Mutating a nanobody against a thioredoxin-like protein

The target was a thioredoxin-like fold domain-containing protein from Chloroflexota: MKRSQSGFEQRRVYRRLRMLQIKVFGTTPPCANCKRAEVQAQKAADQFPGQVEVVKLDALGAEAEQFGLVTTPLVVVDEKVIGAGKVVPAERLISIIEKYIGAV

The starting nanobody, numbered sequentially rather than by an antibody scheme, was: QVQLQESGGGLVQAGGSLRLSCAASGRTDGLYAMAWFRQTPGKEREFVAAIIWSDGRTLYADSVKGRLTISRGNAKNTVSLQMNVLKPDDTAVYYCAAFAGYDGNAHLYWGQGTQVTVSS

Computed backbone of the complex, before any changes:
Amino acid sequence: MKRSQSGFEQRRVYRRLRMLQIKVFGTTPPCANCKRAEVQAQKAADQFPGQVEVVKLDALGAEAEQFGLVTTPLVVVDEKVIGAGKVVPAERLISIIEKYIGAV
Amino acid sequence: QVQLQESGGGLVQAGGSLRLSCAASGRTDGLYAMAWFRQTPGKEREFVAAIIWSDGRTLYADSVKGRLTISRGNAKNTVSLQMNVLKPDDTAVYYCAAFAGYDGNAHLYWGQGTQVTVSS
């Protein structure tokens, strides 16, 4: 019984290892709207436990180069820019994530 | 807002060295980083190097690692770019940039640029 639920739990952990990421690019130390964007991203991620995580990244780091970043905060979901130079509300992030997860 | 002044560009033979300098003045509160970008005609500006103001951490484009070094200069709010083993492909206008935030966001602010020409 526990071993078959354990196998199911391993599949859930496997799905977590392929978690959808909300990337929030900001300054070091974070700008005021960088902090607000992180809060909104975390609020959105909390609605999808085990499926979505927030990753904080440096706007001048290597990961940001592909987006041509010049303005913070930059909010990216699954390699797509959702907002640049603005705080994306959690409600908008939730809606986007629901479409992504629903399509899978 | 923040003003940037580059210096140290010029003509150099391949394999040679140059040191660029940039000073930030005006509104320098809210400075998060200073950086160098470069641009050749017909292309977008490309990132070269940055230094994070709070902790001195440096970042480099892969194309320049090991040859170009960003550091803080002697004067307040100044950075330098030491350029060694220069190649003709390094020929570009080099722009100083300040990554600075006012009113809660951060943006890049640009200097006027300084020409670096590497002859073969």

All structures and effects on binding described here are a model's predictions, presumably reasonable but never measured.

Round 1 combined A50Y and L59W in CDR2, and the calculation disfavored it against the starting design, which remained the reference (the best design so far). Y50 pressed against target L60, which alanine had only grazed, but W59 lost leucine's contact there. The salt bridge from binder R57 to target D58 also broke, suggesting that the two bulky rings fitted poorly together.

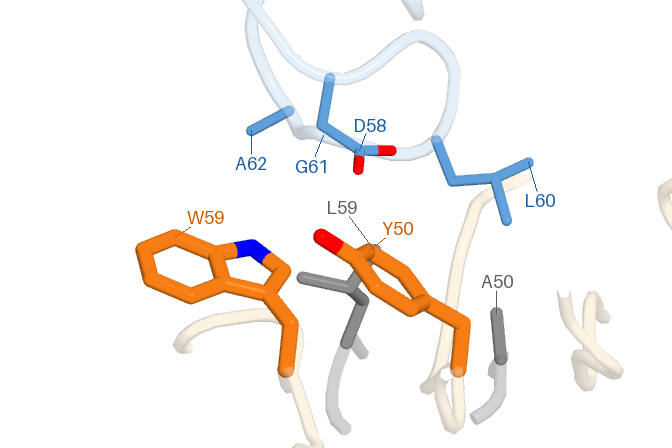
A50Y and L59W near target D58 and L60, with old side chains gray, new ones orange and target residues blue. The close-ups each come from a single predicted structure, whose polar contacts are dashed; the text goes by what most predictions agree on, which may be fewer bonds.

In round 2, A50W with the CDR3 mutations G104N and A106L was strongly disfavored. G104 and A106 had made backbone hydrogen bonds to target N33 and T72, respectively. With three small residues enlarged, the nanobody could not be placed reliably, perhaps because of crowding.

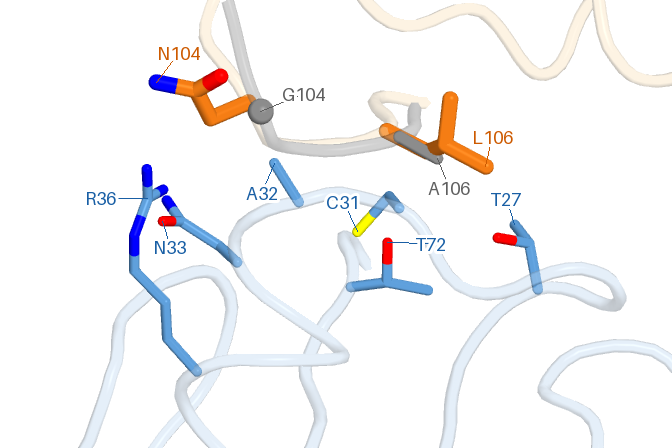
G104N and A106L near target N33 and T72.

Round 3 tried L108I in CDR3, which the calculation heavily disfavored. Leucine had rested against target V70 while their backbones shared a hydrogen bond. Isoleucine is equally hydrophobic but branches closer to the backbone, and it gave no dependable pose, so shape probably mattered.

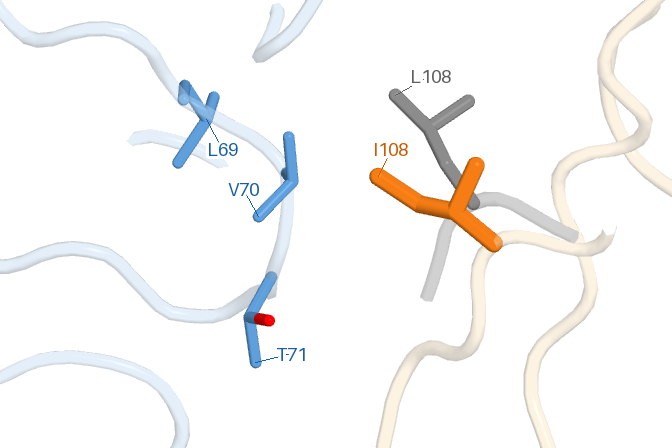
L108I laid onto the reference pose beside target L69, V70 and T71.

L108S, in round 4, was also strongly disfavored. The binding geometry became uncertain, plausibly because a small polar serine could not replace leucine against the nonpolar target V70.

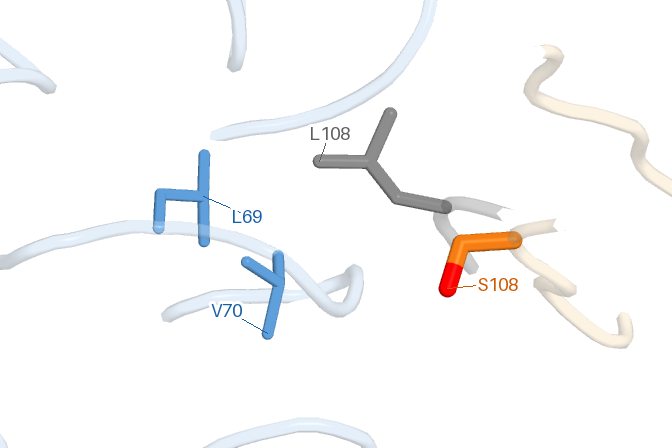
L108S laid onto the reference pose beside target L69 and V70.

Round 5 paired N105S and H107Y in CDR3 and was disfavored by a wide margin. N105 had hydrogen-bonded to target N33 and the backbone of G85, while H107 only brushed target V70 and T71. No trustworthy pose emerged to separate their effects.

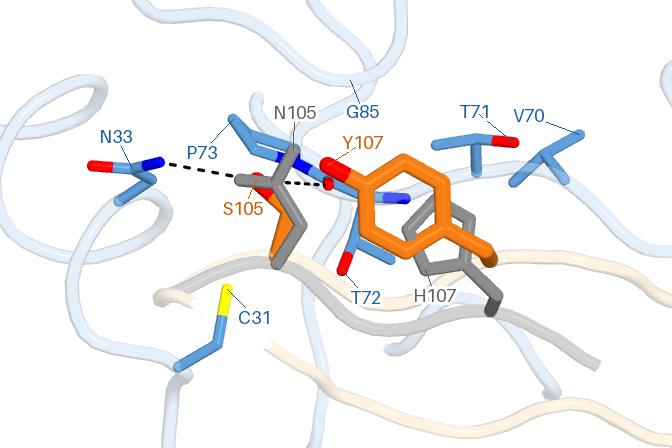
N105S and H107Y near target N33, V70, T71 and G85.

Round 6 tested G104N alone, and the calculation strongly disfavored it. Glycine had bonded backbone to backbone with target N33, whereas the variant had no clear placement. Such a close approach may require glycine's flexibility or its lack of a side chain.

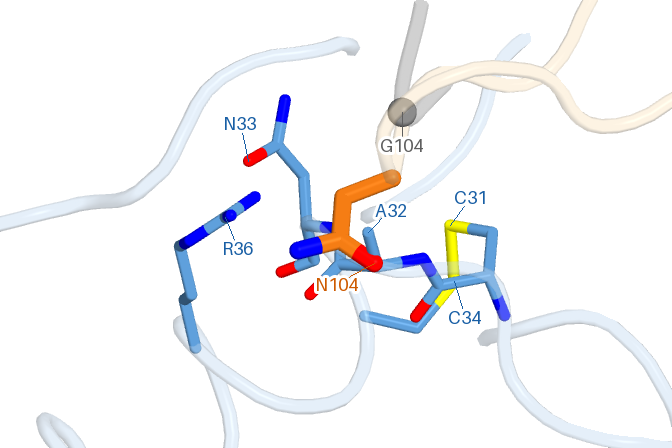
G104N near target A32, N33 and R36.

Round 7 tested N105S alone, which was favored and became the reference. Serine kept the hydrogen bond to target N33 and bonded to the backbone of T72 instead of G85, although binder S54 lost its bond to target T28. The shorter polar side chain seemed to fit better, which implicated H107Y, alone or in combination, in round 5.

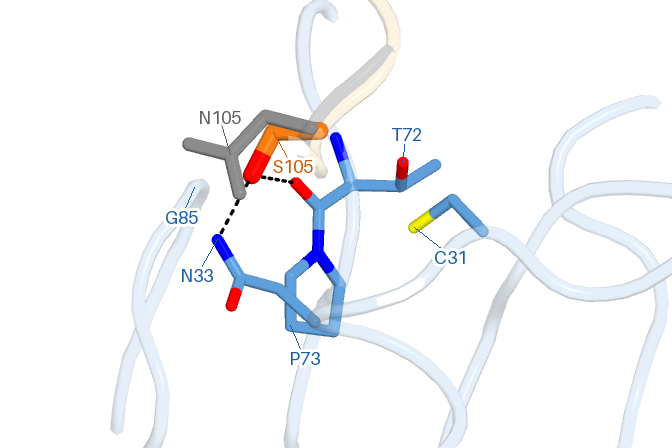
N105S among target N33, T72 and G85.

In round 8, the calculation favored L108F, and it was carried forward. With S105 in place, L108 had only skimmed target L69 and V70. Phenylalanine lay against target L60 and L69, and binder F37 and W110 also met L69, apparently building a larger hydrophobic cluster.

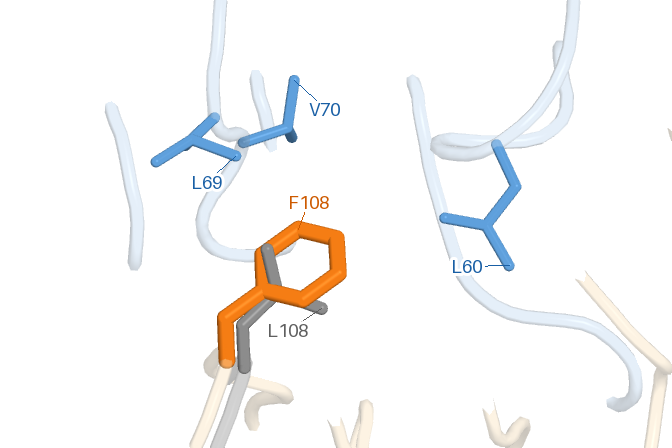
L108F beside target L60, L69 and V70.

F108M followed in round 9 and was disfavored. Methionine contacted target V70 instead of L60 and L69, and binder F37 lost L69 too. New contacts elsewhere evidently did not make up for the ring.

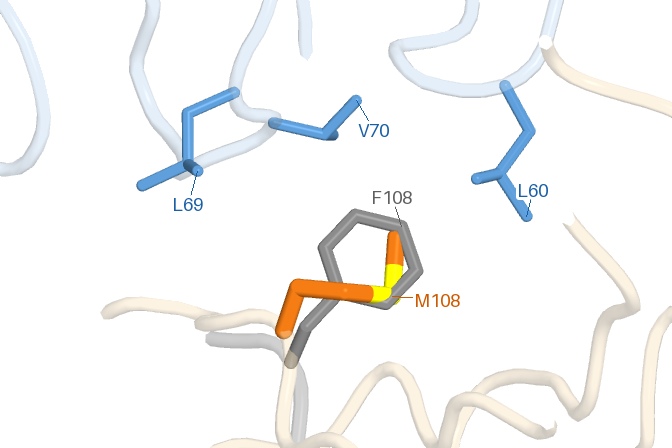
F108M beside target L60, L69 and V70.

Round 10 joined R57K in CDR2 with F99L in CDR3, a pair that was favored and entered the reference. R57 by then only grazed the target, and lysine made no lasting contact. L99 kept target T27 and L60 but gave up A59 and T72, while binder S105 gained a bond to the backbone of target G85. The smaller leucine may have let the loop settle, though neither mutation was tested alone.

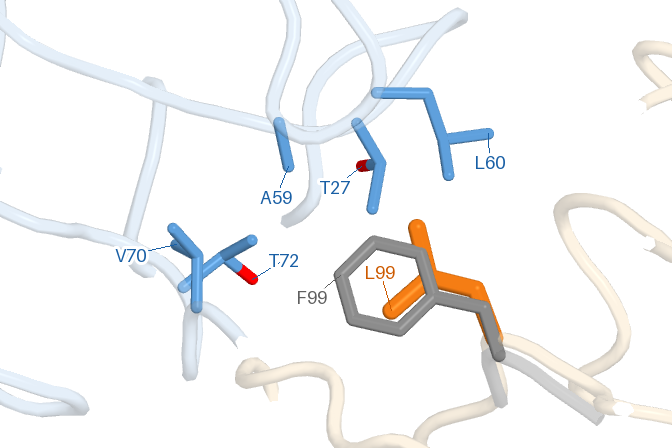
F99L among target T27, A59, L60 and T72.

Round 11, with Y32N in CDR1 and S54R in CDR2, was heavily disfavored. Tyrosine had covered target T27, P29 and C31, but asparagine reached only T27. Binder position 54 stayed peripheral, and binder I52 lost target T28. Removing the broad aromatic surface was a likely cause, but was not isolated.

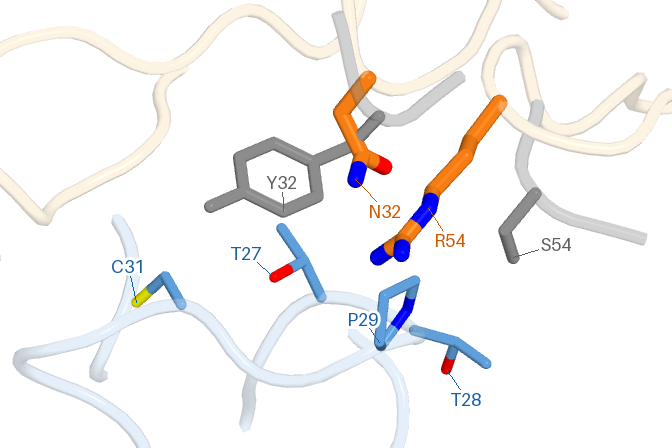
Y32N and S54R near target T27, T28, P29 and C31.

The calculation strongly disfavored S105V in round 12. Serine had bonded to target N33 and the backbones of T72 and G85. Valine's side chain cannot form hydrogen bonds, which may explain why no convincing pose was found.

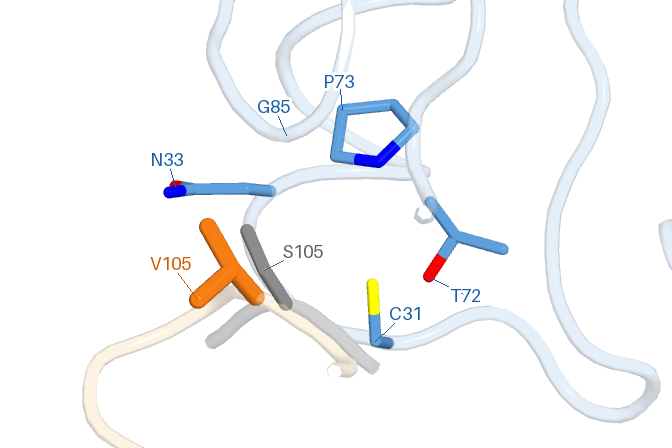
S105V among target N33, T72 and G85.

Round 13 introduced A106G, which was sharply disfavored. Glycine preserved the hydrogen bonds to target T72 but lacked the methyl group that had nestled against it. Lost packing or a looser loop may have been costly in this background.

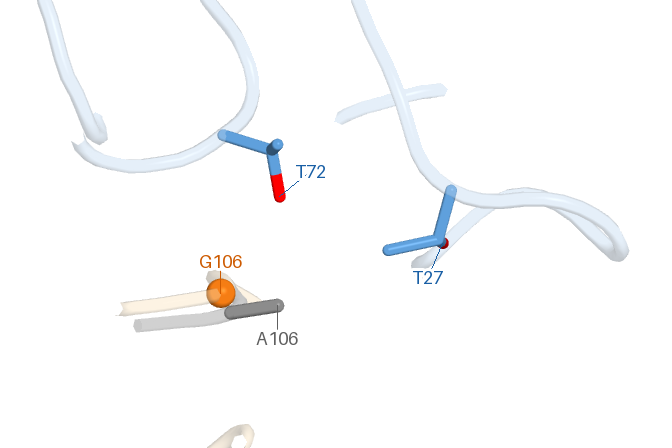
A106G beside target T27 and T72.

In round 14, the reversion F108L was strongly disfavored. Leucine recovered its backbone bond and packing with target V70, but the ring's contacts with target L60 and L69 vanished, as did that of binder W110 with L69. In this reference, the aromatic cluster seemed worth more.

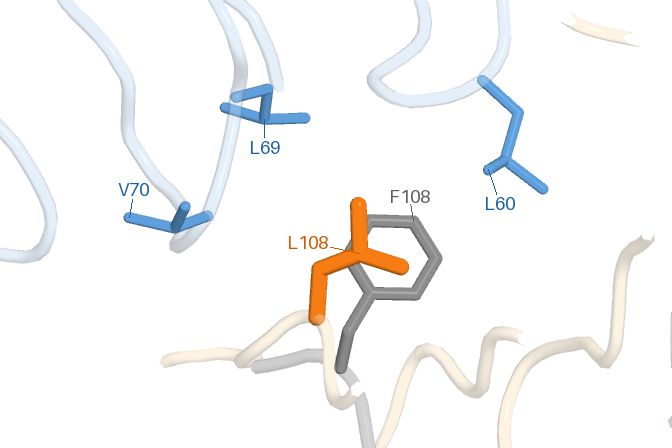
F108L beside target L60, L69 and V70.

Y32H, I52L and S105R came together in round 15, and the calculation disfavored them heavily. Y32 and I52 had lain along the target loop from T27 to C31, and S105 had occupied a polar site possibly too tight for arginine. Without a reliable pose, blame could not be assigned.

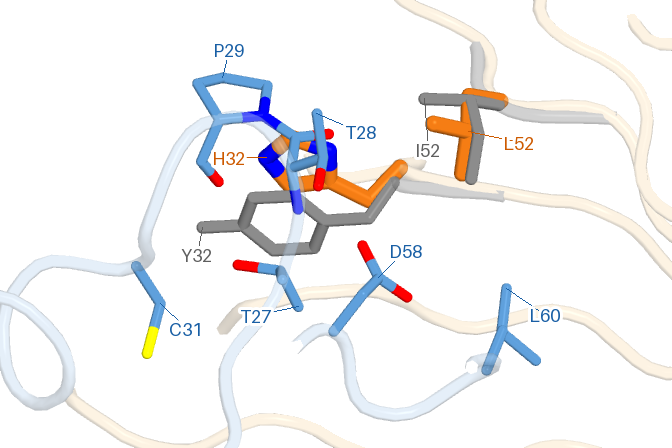
Y32H and I52L laid onto the reference pose near target T27, T28, P29 and C31.

Round 16 combined S54V, S105I and F108R and was disfavored by a large margin. S54 had contributed little contact, but the other mutations removed a hydrogen-bonding hydroxyl and put a charge where the ring had met target L60 and L69. Either might explain the unresolved placement.

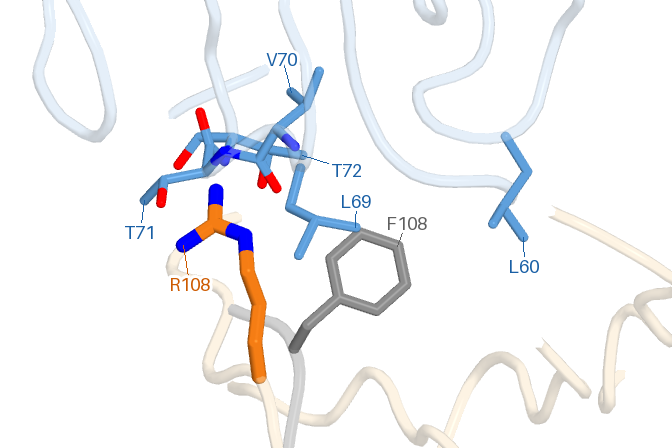
F108R laid onto the reference pose near target L60, L69 and V70.

L99I, in round 17, was strongly disfavored. Leucine had fitted against target T27 and L60, whereas isoleucine scarcely reached L60. Binder Y32 gained a hydrogen bond to target T28 but lost C31, and binder I52 lost T28, suggesting that the altered branching disturbed neighboring loops.

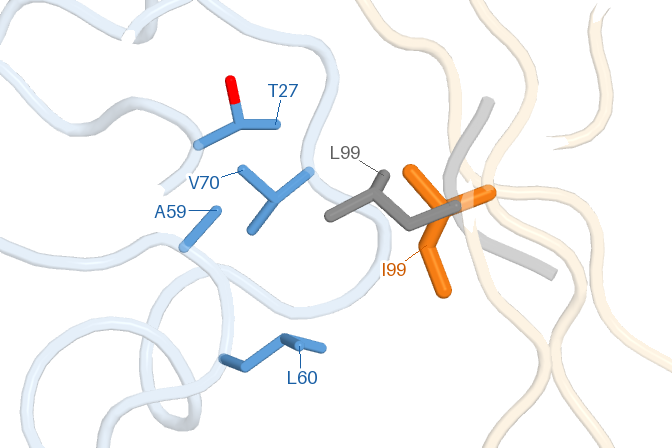
L99I near target T27, A59 and L60.

Round 18 tried S105Q, which the calculation sharply disfavored. Glutamine can form hydrogen bonds, yet it gave no dependable pose. Since serine and asparagine had both been accommodated, it was probably too long for the space beside target N33.

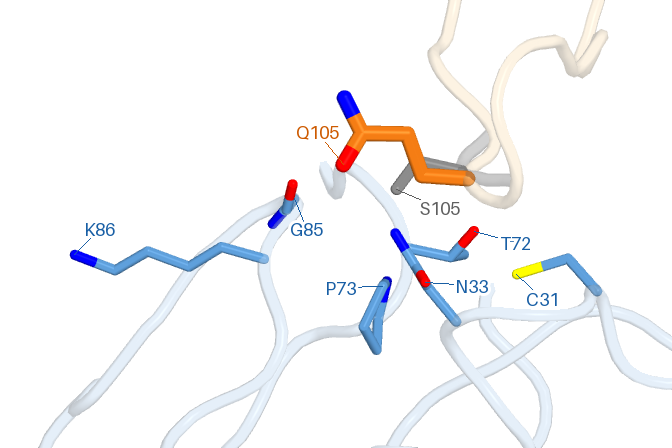
S105Q among target N33, T72 and G85.

Round 19 combined Y102R, A106G and F108L in CDR3, and the result was favored and became the reference. Neither tyrosine nor arginine at 102 held a stable target contact. G106 kept the bonds to target T72, and L108 traded target L60 and L69 for V70. In the binder's framework, F47 gained target L60 and G61, and F37 moved from target L69 to E65. Binder L59 lost target L60, and binder S105 lost its bond to target G85.

A106G and F108L had each been strongly disfavored against the same reference, so their effects depended on context. Y102R was never tested alone, and although the framework contacts hinted at a shifted fit, they did not fully explain the reversal.

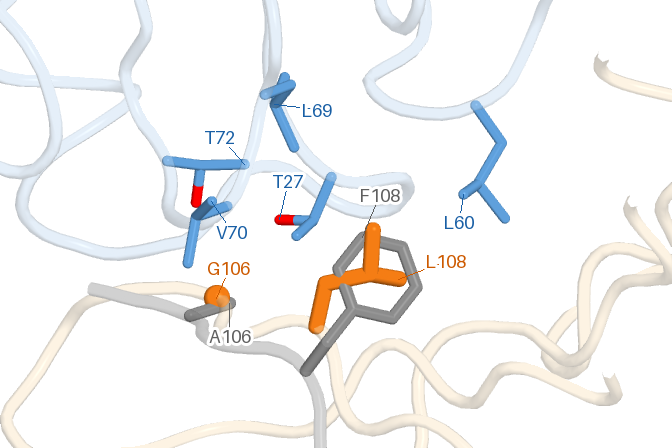
A106G and F108L near target L60, L69, V70 and T72.

The best design overall carried R57K, F99L, Y102R, N105S and A106G, with position 108 back at leucine. The calculation strongly favored it over the start and predicted its interface with confidence. Its sequence was: QVQLQESGGGLVQAGGSLRLSCAASGRTDGLYAMAWFRQTPGKEREFVAAIIWSDGKTLYADSVKGRLTISRGNAKNTVSLQMNVLKPDDTAVYYCAALAGRDGSGHLYWGQGTQVTVSS

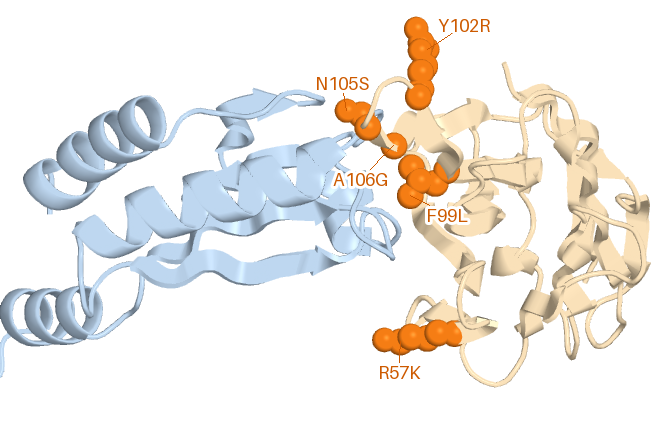
The whole final complex, with the target pale blue, the binder pale orange and side chains that differ from the start as orange spheres.

Against this target, the predictions favored a CDR3 whose backbone hydrogen-bonded to the target's: binder 104 to A32 and N33, 106 to T72, and 108 to V70. They preferred glycine at 104, a small polar serine at 105 and leucine at 99, the last tested alongside K57. Alanine at 106 and phenylalanine at 108 prevailed in single comparisons, but glycine and leucine were favored together with R102. Around this core, binder Y32 and I52 covered the target loop from T27 to C31, while binder F37, F47 and A50 supplied nonpolar surface for target L60.

The predictions argued against long or nonpolar side chains at 105, asparagine at 104, isoleucine at 99 or 108, and serine or methionine at 108. Bulky rings at 50, replacements for Y32, tyrosine at 107 and arginine at 108 also appeared best avoided, though that evidence came only from combined mutations.